Designing a nanobody against a STAS domain-containing protein

The starting design is a nanobody whose three binding loops, CDR1, CDR2 and CDR3, all reach its target, a STAS domain-containing protein.

Target sequence: MSSPATSLLPETLDTSAAGPLRIALLDRIDRGEPVRLDGSEVTRAGLACLQVLASARATAAEQDVDFRLDQPSEALARMIALAGLDAALGLPGDDDRDLAA

Starting nanobody: EVQLVESGGGVVQPGGSLRLSCAASGFSIEKSDMYWYRQAAGIERELIASIGLFGGIKYADSVKGRFTISRDNSENTMYLQMNSLRAEDTGLYYCVKSLIPPRRRRGSEDVWGQGTLVTVSS

Predicted complex (target, then binder):
């Protein structure tokens, strides 16, 4: 069994990570390689990185490249929902959280 | 050609330390998801540490707090610092590069090094 083709996101996605993250994502998308991110270890996420992820997903869609954010941690999912970026990141939205409130 | 060469294994007493190296050629480790696996005799290989192309780091519970994965992009080399070694850490240690599957094609198996032997014994 080969290793999974999912790339682990770092624990902290702060503003200083946004530039390197953008460059790495666009490079992969430009090569036509699927972007499959594992968000399970993320404990902090800033708006700059979330916008980079959302923009990369839009770019991937334009180029017919698969983009998926898998297993977002509770912290990551919460920050995505607070930023209103669930749909932009291809997540099911906050329907679970919305109705439970 | 993509190649991975591990080094740094040896015989060490319990409580000792070793640093494993994985020299990569034919690709940039900075742009790859990289892994350390180990295999003890008669046991399936175990994923023990990973370092992702986006900077994510993860450890198996069995080594967390004792082992540290790192990389030096200028030397194109990944490292595994192993501290507080125990007899159960004995095994063959492999570095592994993830293949990025093409859009239309499933990738083949990942690229593995030859392994470096670590023996922890008194």
């Amino acid at each position: 069994m080969s290793s999974p083709a999912t790339s682990l996101l770092p624990e902290t996605l702060d503003t200083s990570a946004a530039g390197p993250l953008r460059i790495a994502l666009l490079d992969r998308i430009d090569r036509g390689e699927p972007v499959r991110l594992d968000g399970s270890e993320v404990t902090r996420a800033g708006l700059a990185c979330l916008q980079v992820l959302a923009s990369a997903r839009a770019t991937a869609a334009e180029q017919d490249v698969d983009f998926r954010l898998d297993q977002p941690s509770e912290a990551l999912a919460r920050m995505i929902a607070l930023a209103g970026l669930d749909a932009a990141l291809g997540l099911p939205g906050d329907d679970d959280r919305d109705l439970a409130a | 050609e993509v190649q991975l060469v591990e080094s740094g294994g040896g015989v060490v007493q319990p409580g000792g330390s070793l640093r494993l190296s994985c020299a990569a050629s034919g690709f940039s480790i900075e742009k790859s998801d990289m892994y350390w696996y180990r295999q003890a005799a008669g046991i399936e290989r175990e994923l023990i540490a990973s370092i992702g192309l986006f900077g994510g780091i993860k450890y198996a519970d069995s080594v967390k707090g004792r082992f540290t994965i790192s990389r030096d992009n200028s030397e194109n080399t990944m490292y595994l610092q192993m501290n507080s070694l125990r007899a159960e850490d004995t095994g063959l240690y492999y570095c592994v590069k993830s293949l990025i599957p093409p859009r239309r094609r499933r990738g083949s198996e990942d690229v593995w090094g030859q392994g470096t032997l670590v023996t922890v014994s008194s």

Residues are numbered sequentially along each chain, not by an antibody scheme. The binder's CDR2 lies along the target's N-terminal loop, with binder F54 reaching toward the helix that carries target L21, A24 and L25. Every structure and effect on binding here is computed, not measured. Each mutant is compared with its parent, the best design so far.

Problem: What do D33A in CDR1 and S108G in CDR3 do together?

Solution: They are predicted to diminish binding sharply, so the parent stays. Binder D33 hydrogen-bonds to target S7, while binder S108 has no steady partner. The mutant cannot be placed reliably. The lost hydrogen bond is a plausible cause, though neither substitution is tested alone.

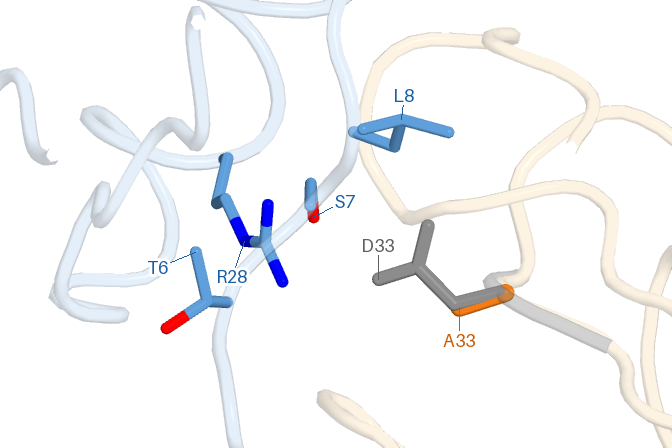
D33A laid onto the parent's pose, with the old side chain gray, the new one orange and target T6, S7, L8 and R28 blue. Here and below, any dashes link polar atoms that lie close in one sampled model; the text counts only contacts that most of the models share.

Problem: How does K31L in CDR1 fare?

Solution: Binding is predicted to diminish, and lysine stays. Binder K31 sits near the like charge of target R31, yet leucine leaves the pose uncertain. The lysine may offer something that outweighs the apparent repulsion.

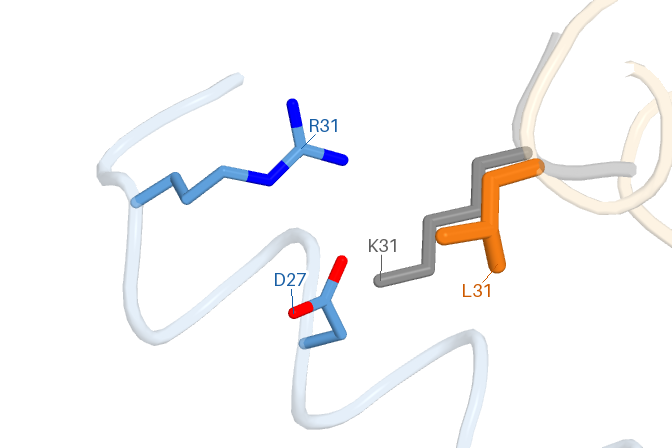
K31L beside target D27 and R31.

Problem: What follows from shortening a CDR3 side chain with I100V?

Solution: Predicted binding is essentially unchanged, and the parent stays. Isoleucine rests against target R28, whereas valine meets target E33 and P34, and binder Y35 gains contact with target P4. The trade appears even.

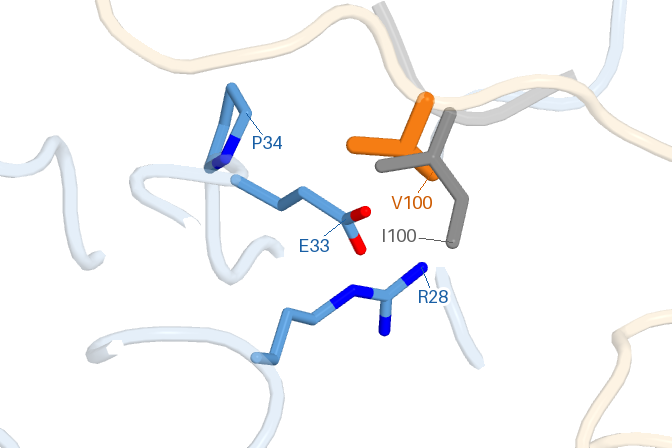
I100V with target R28, E33 and P34.

Problem: What does G56R do in CDR2?

Solution: It is predicted to diminish binding and is dropped. Binder G56 forms a backbone-to-backbone hydrogen bond with target L8, and with arginine no dependable pose emerges. Such a close approach of backbones may leave little room for a long side chain.

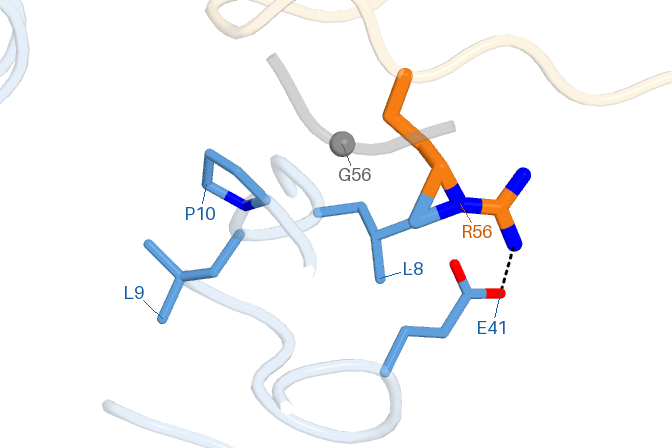
G56R near target L8, L9, P10 and E41.

Problem: What about I57Y in CDR2 with R103G in CDR3?

Solution: The pair leaves predicted binding about level and is not kept. Binder I57 grazes target L8, and tyrosine grazes both L8 and E41. Binder R103 hydrogen-bonds to the backbone of target Q63 and D64, while glycine only brushes target G32. Binder F54 also loses target L9. The arginine's bonds seem dispensable, unless the tyrosine compensates.

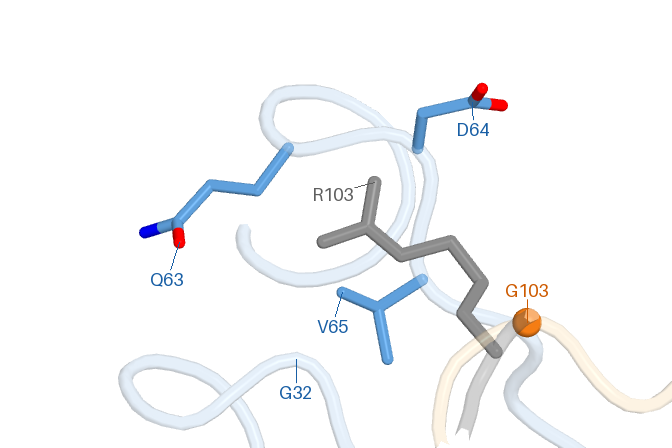
R103G with target G32, Q63, D64 and V65.

Problem: How does the design respond to G56W in CDR2 and P101Y in CDR3?

Solution: This mutant is predicted to diminish binding and is set aside. In the parent, G56 bonds to the backbone of target L8 and P101 skims target A5; the mutant's placement is unclear. Crowding at binder position 56 would fit, though losing proline could also matter.

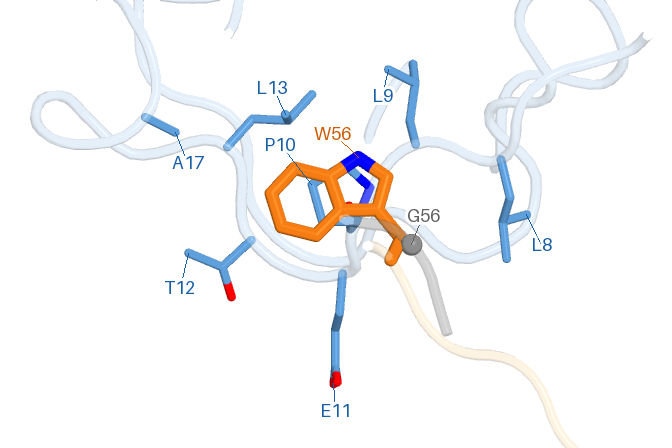
G56W laid onto the parent's pose, near target L8 through L13 and A17.

Problem: What happens when G56R in CDR2 is paired with R103W in CDR3?

Solution: Binding is predicted to diminish greatly, and the parent stays. Both positions originally hydrogen-bond to the target's backbone, and the mutant has no trustworthy pose. It fares worse than G56R alone, so tryptophan seems to add a cost, perhaps through bulk, since glycine at 103 is tolerated alongside I57Y.

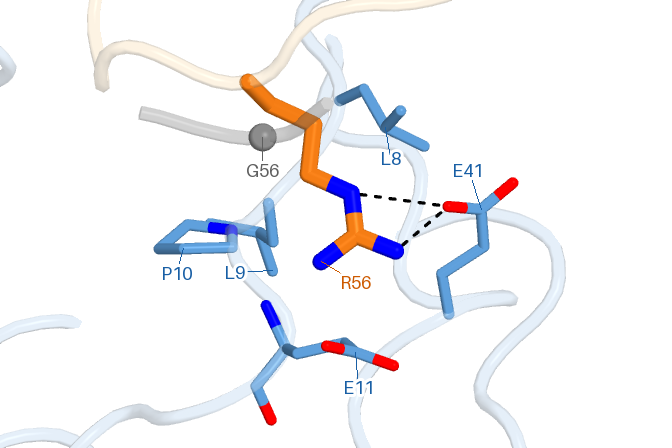
G56R beside target L8 through E11 and E41.

Problem: What do the neighbouring CDR2 substitutions F54Y and G55T do?

Solution: They are predicted to diminish binding severely and are discarded. Binder F54 nestles among target S7, L9, L21, A24, L25 and L37, while binder G55 brushes target P10. The mutant finds no convincing position. A hydroxyl may be unwelcome in that greasy patch, or threonine may strain the loop.

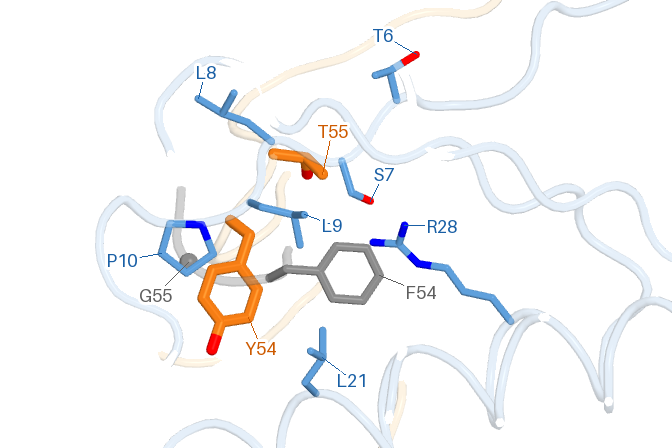
F54Y and G55T among target T6 through P10, L21 and R28.

Problem: What is the effect of R106Y in CDR3?

Solution: Predicted binding holds steady, and the parent stays. The arginine has no lasting contact, and tyrosine only skims target R36. The pose shifts and binder Y35 meets target P4, without net benefit.

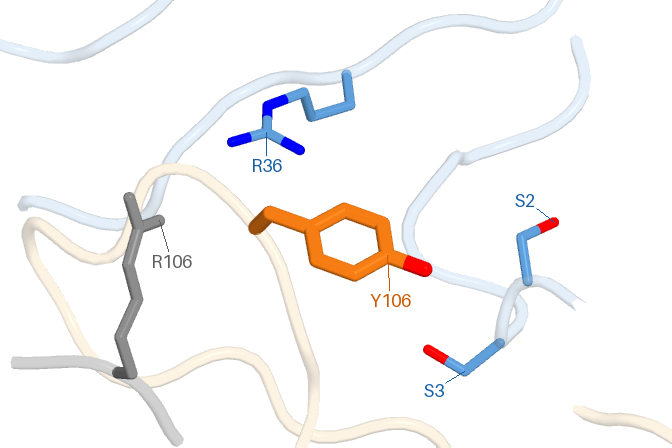
R106Y near target S2, S3 and R36, with the parent laid onto the new pose.

Problem: How do G56R and K58Y, both in CDR2, fare together?

Solution: The combination is predicted to diminish binding steeply and is dropped. Binder G56 bonds to target L8, and binder K58 forms a salt bridge with target E41; the mutant's contacts cannot be assigned. Tyrosine cannot make that bridge, which may explain the larger loss than with G56R alone.

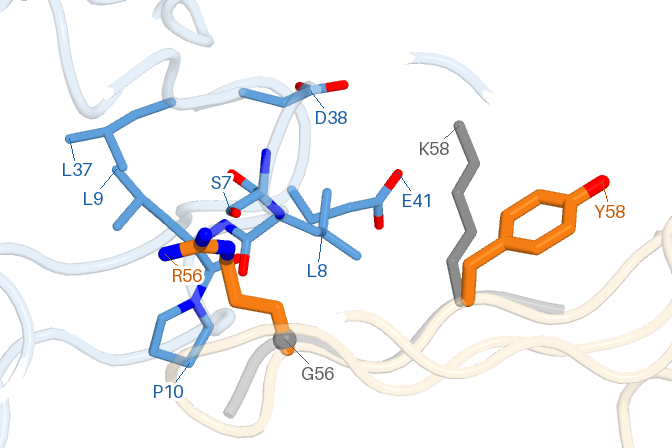
G56R and K58Y laid onto the parent's pose, near target L8, D38 and E41.

Problem: What comes of D33S in CDR1 with R106N in CDR3?

Solution: Binding is predicted to diminish greatly, so the parent stays. Binder D33 bonds to target S7, binder R106 has no regular partner, and the mutant's pose is unresolved. Both mutants that replace D33 do badly, which points to the aspartate without isolating it.

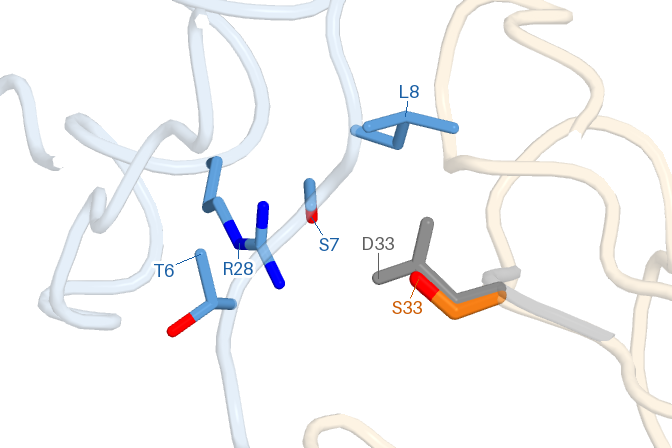
D33S laid onto the parent's pose, beside target T6, S7, L8 and R28.

Problem: What happens with L53F and K58R in CDR2?

Solution: They are predicted to boost binding greatly, and this mutant becomes the parent. Binder L53 only grazes target S7, A24 and R28, whereas phenylalanine presses against these and L25 and L37. Binder R58 keeps the salt bridge to target E41, adds one to D38, hydrogen-bonds to S40 and leans on L8. The ring plausibly fills the hydrophobic patch while arginine's broad charged tip spans the acids, but their shares cannot be separated. Meanwhile binder F54 leaves target S7, L9 and L25 for P10 and L13, and binder Y35 gains target P4.

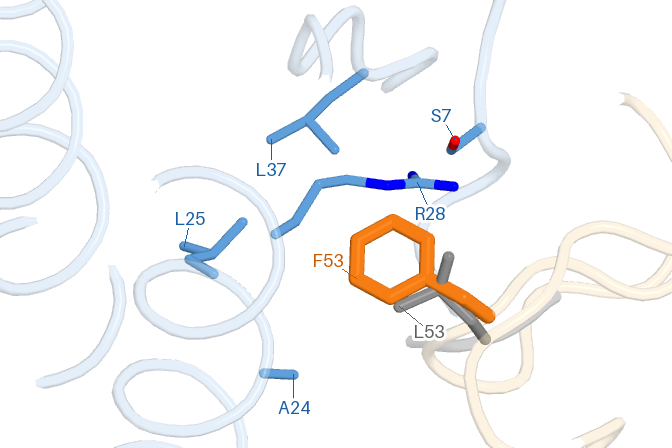
L53F among target S7, A24, L25, R28 and L37.

Problem: What does F54A in CDR2 do to this parent?

Solution: It is predicted to boost binding and is carried forward. The phenylalanine lies against target P10, L13, A17, P20 and L21, while alanine merely brushes L8, L9, P10 and L21. Elsewhere, binder K31 gains packing against target R31, and binder R58 against target E41. With F53 occupying the hydrophobic patch, a smaller neighbour may let the binder settle better.

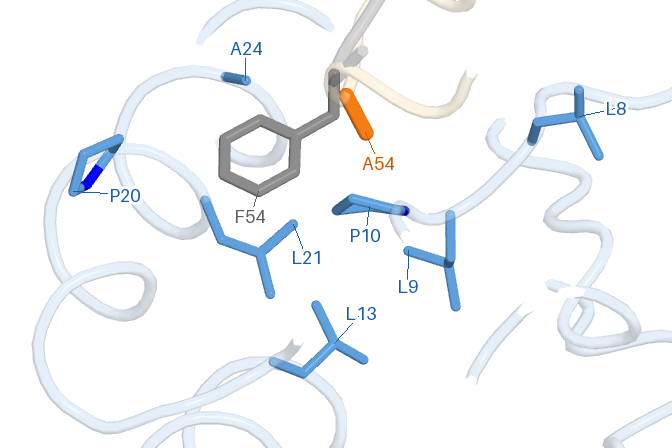
F54A near target P10, L13, P20 and L21.

Problem: How do S98M and G107P in CDR3 fare?

Solution: They are predicted to diminish binding, and neither is kept. Binder S98 hydrogen-bonds to target S3, whereas methionine only rests against it. Binder position 107 has no steady contact either way. Binder Y37 gains a hydrogen bond to target S3, but the packing just gained by binder K31 and R58 disappears. The lost serine bond or a stiffer loop could be responsible.

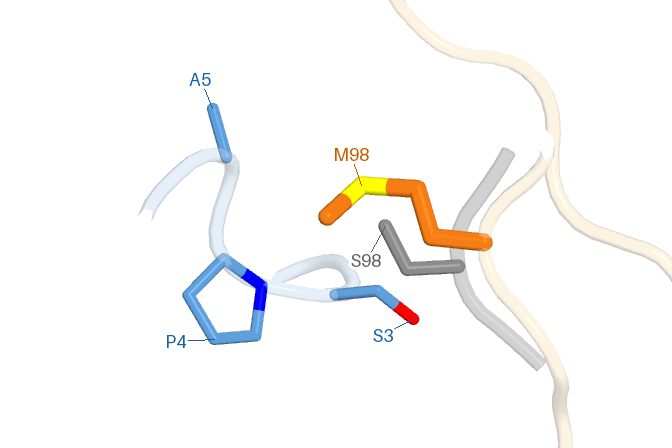
S98M beside target S3, P4 and A5.

Problem: What results from G52S in CDR2 with I100V in CDR3?

Solution: The pair is predicted to boost binding, giving a new parent. Binder G52 scarcely reaches target L8, but serine fits against S7 and L8 and hydrogen-bonds to the L8 backbone. Valine keeps isoleucine's contact with target P34 and gives up E33. The binder also loses a salt bridge from D33 to target R28, a hydrogen bond from Y37 to the target S2 backbone, and R58's packing against target E41. Since I100V alone is neutral in the starting design, serine is the likelier contributor, though the parent differs.

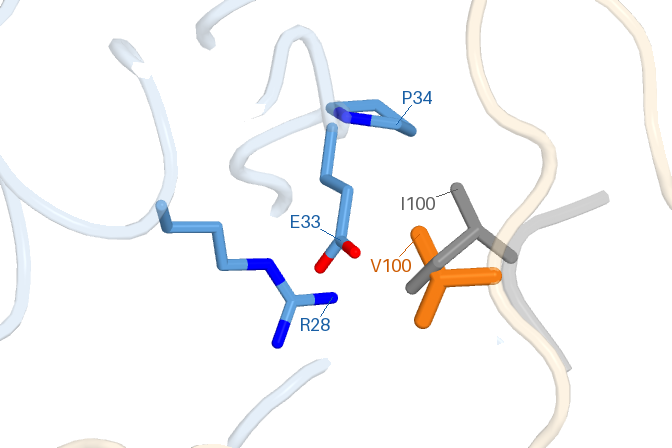
I100V with target R28, E33 and P34.

Problem: What do A54I and G55Y do in CDR2?

Solution: Binding is predicted to diminish sharply, and the parent stays. Binder A54 lightly touches target L8, L9, P10 and L21, and binder G55 grazes P10. The mutant cannot be positioned with confidence. Both mutants that replace G55 fare badly, so this turn may need glycine, although each also changes position 54.

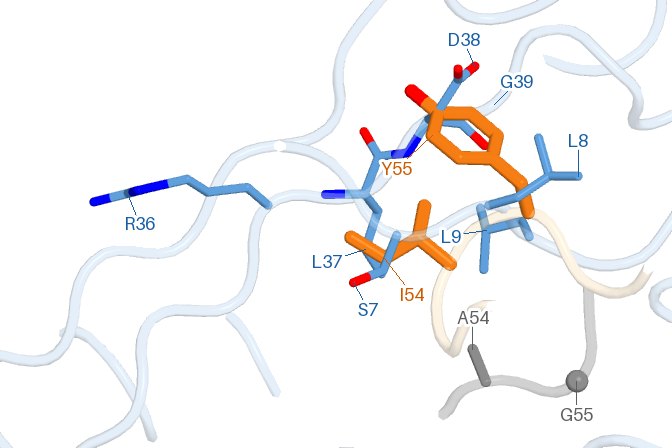
A54I and G55Y laid onto the parent's pose, near target S7 through L9 and R36 through G39.

The best design carries G52S, L53F, F54A, K58R and I100V. Together they are predicted to boost binding greatly over the start, with a confidently modelled interface.

Final nanobody: EVQLVESGGGVVQPGGSLRLSCAASGFSIEKSDMYWYRQAAGIERELIASISFAGGIRYADSVKGRFTISRDNSENTMYLQMNSLRAEDTGLYYCVKSLVPPRRRRGSEDVWGQGTLVTVSS

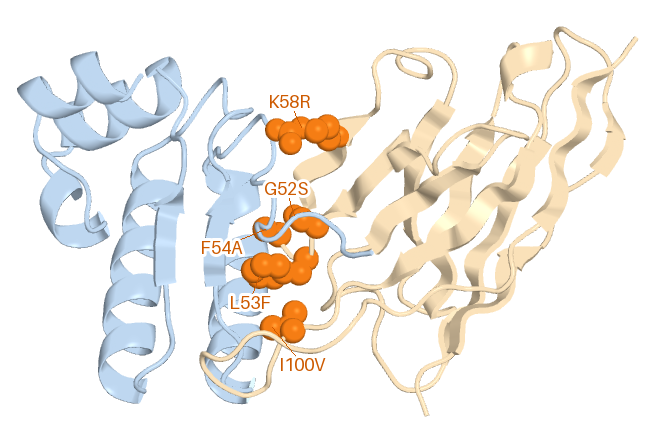
The final complex, with the target pale blue, the binder pale orange and side chains that differ from the start as orange spheres.

Against this target, the predictions favor an interface centred on CDR2. An aromatic ring at binder position 53 covers target A24, L25 and L37, and arginine at 58 engages target D38, S40 and E41. Serine at 52 and glycine at 56 hold the backbone of target L8. Once F53 and R58 are present, alanine suits position 54 better than phenylalanine.

Around that core, the predictions favor lysine at binder position 31, which forms a salt bridge with target D27, and aspartate at 33 for target S7. Binder Y35 and framework L47 rest on target P4, binder D110 hydrogen-bonds to target S3, and a modest hydrophobic residue at 100 meets target P34. They disfavor large side chains at binder position 56 and leucine at 31. With less certainty, because the evidence comes from paired substitutions, they also argue against replacing binder D33 or G55, or removing the positive charge at 58.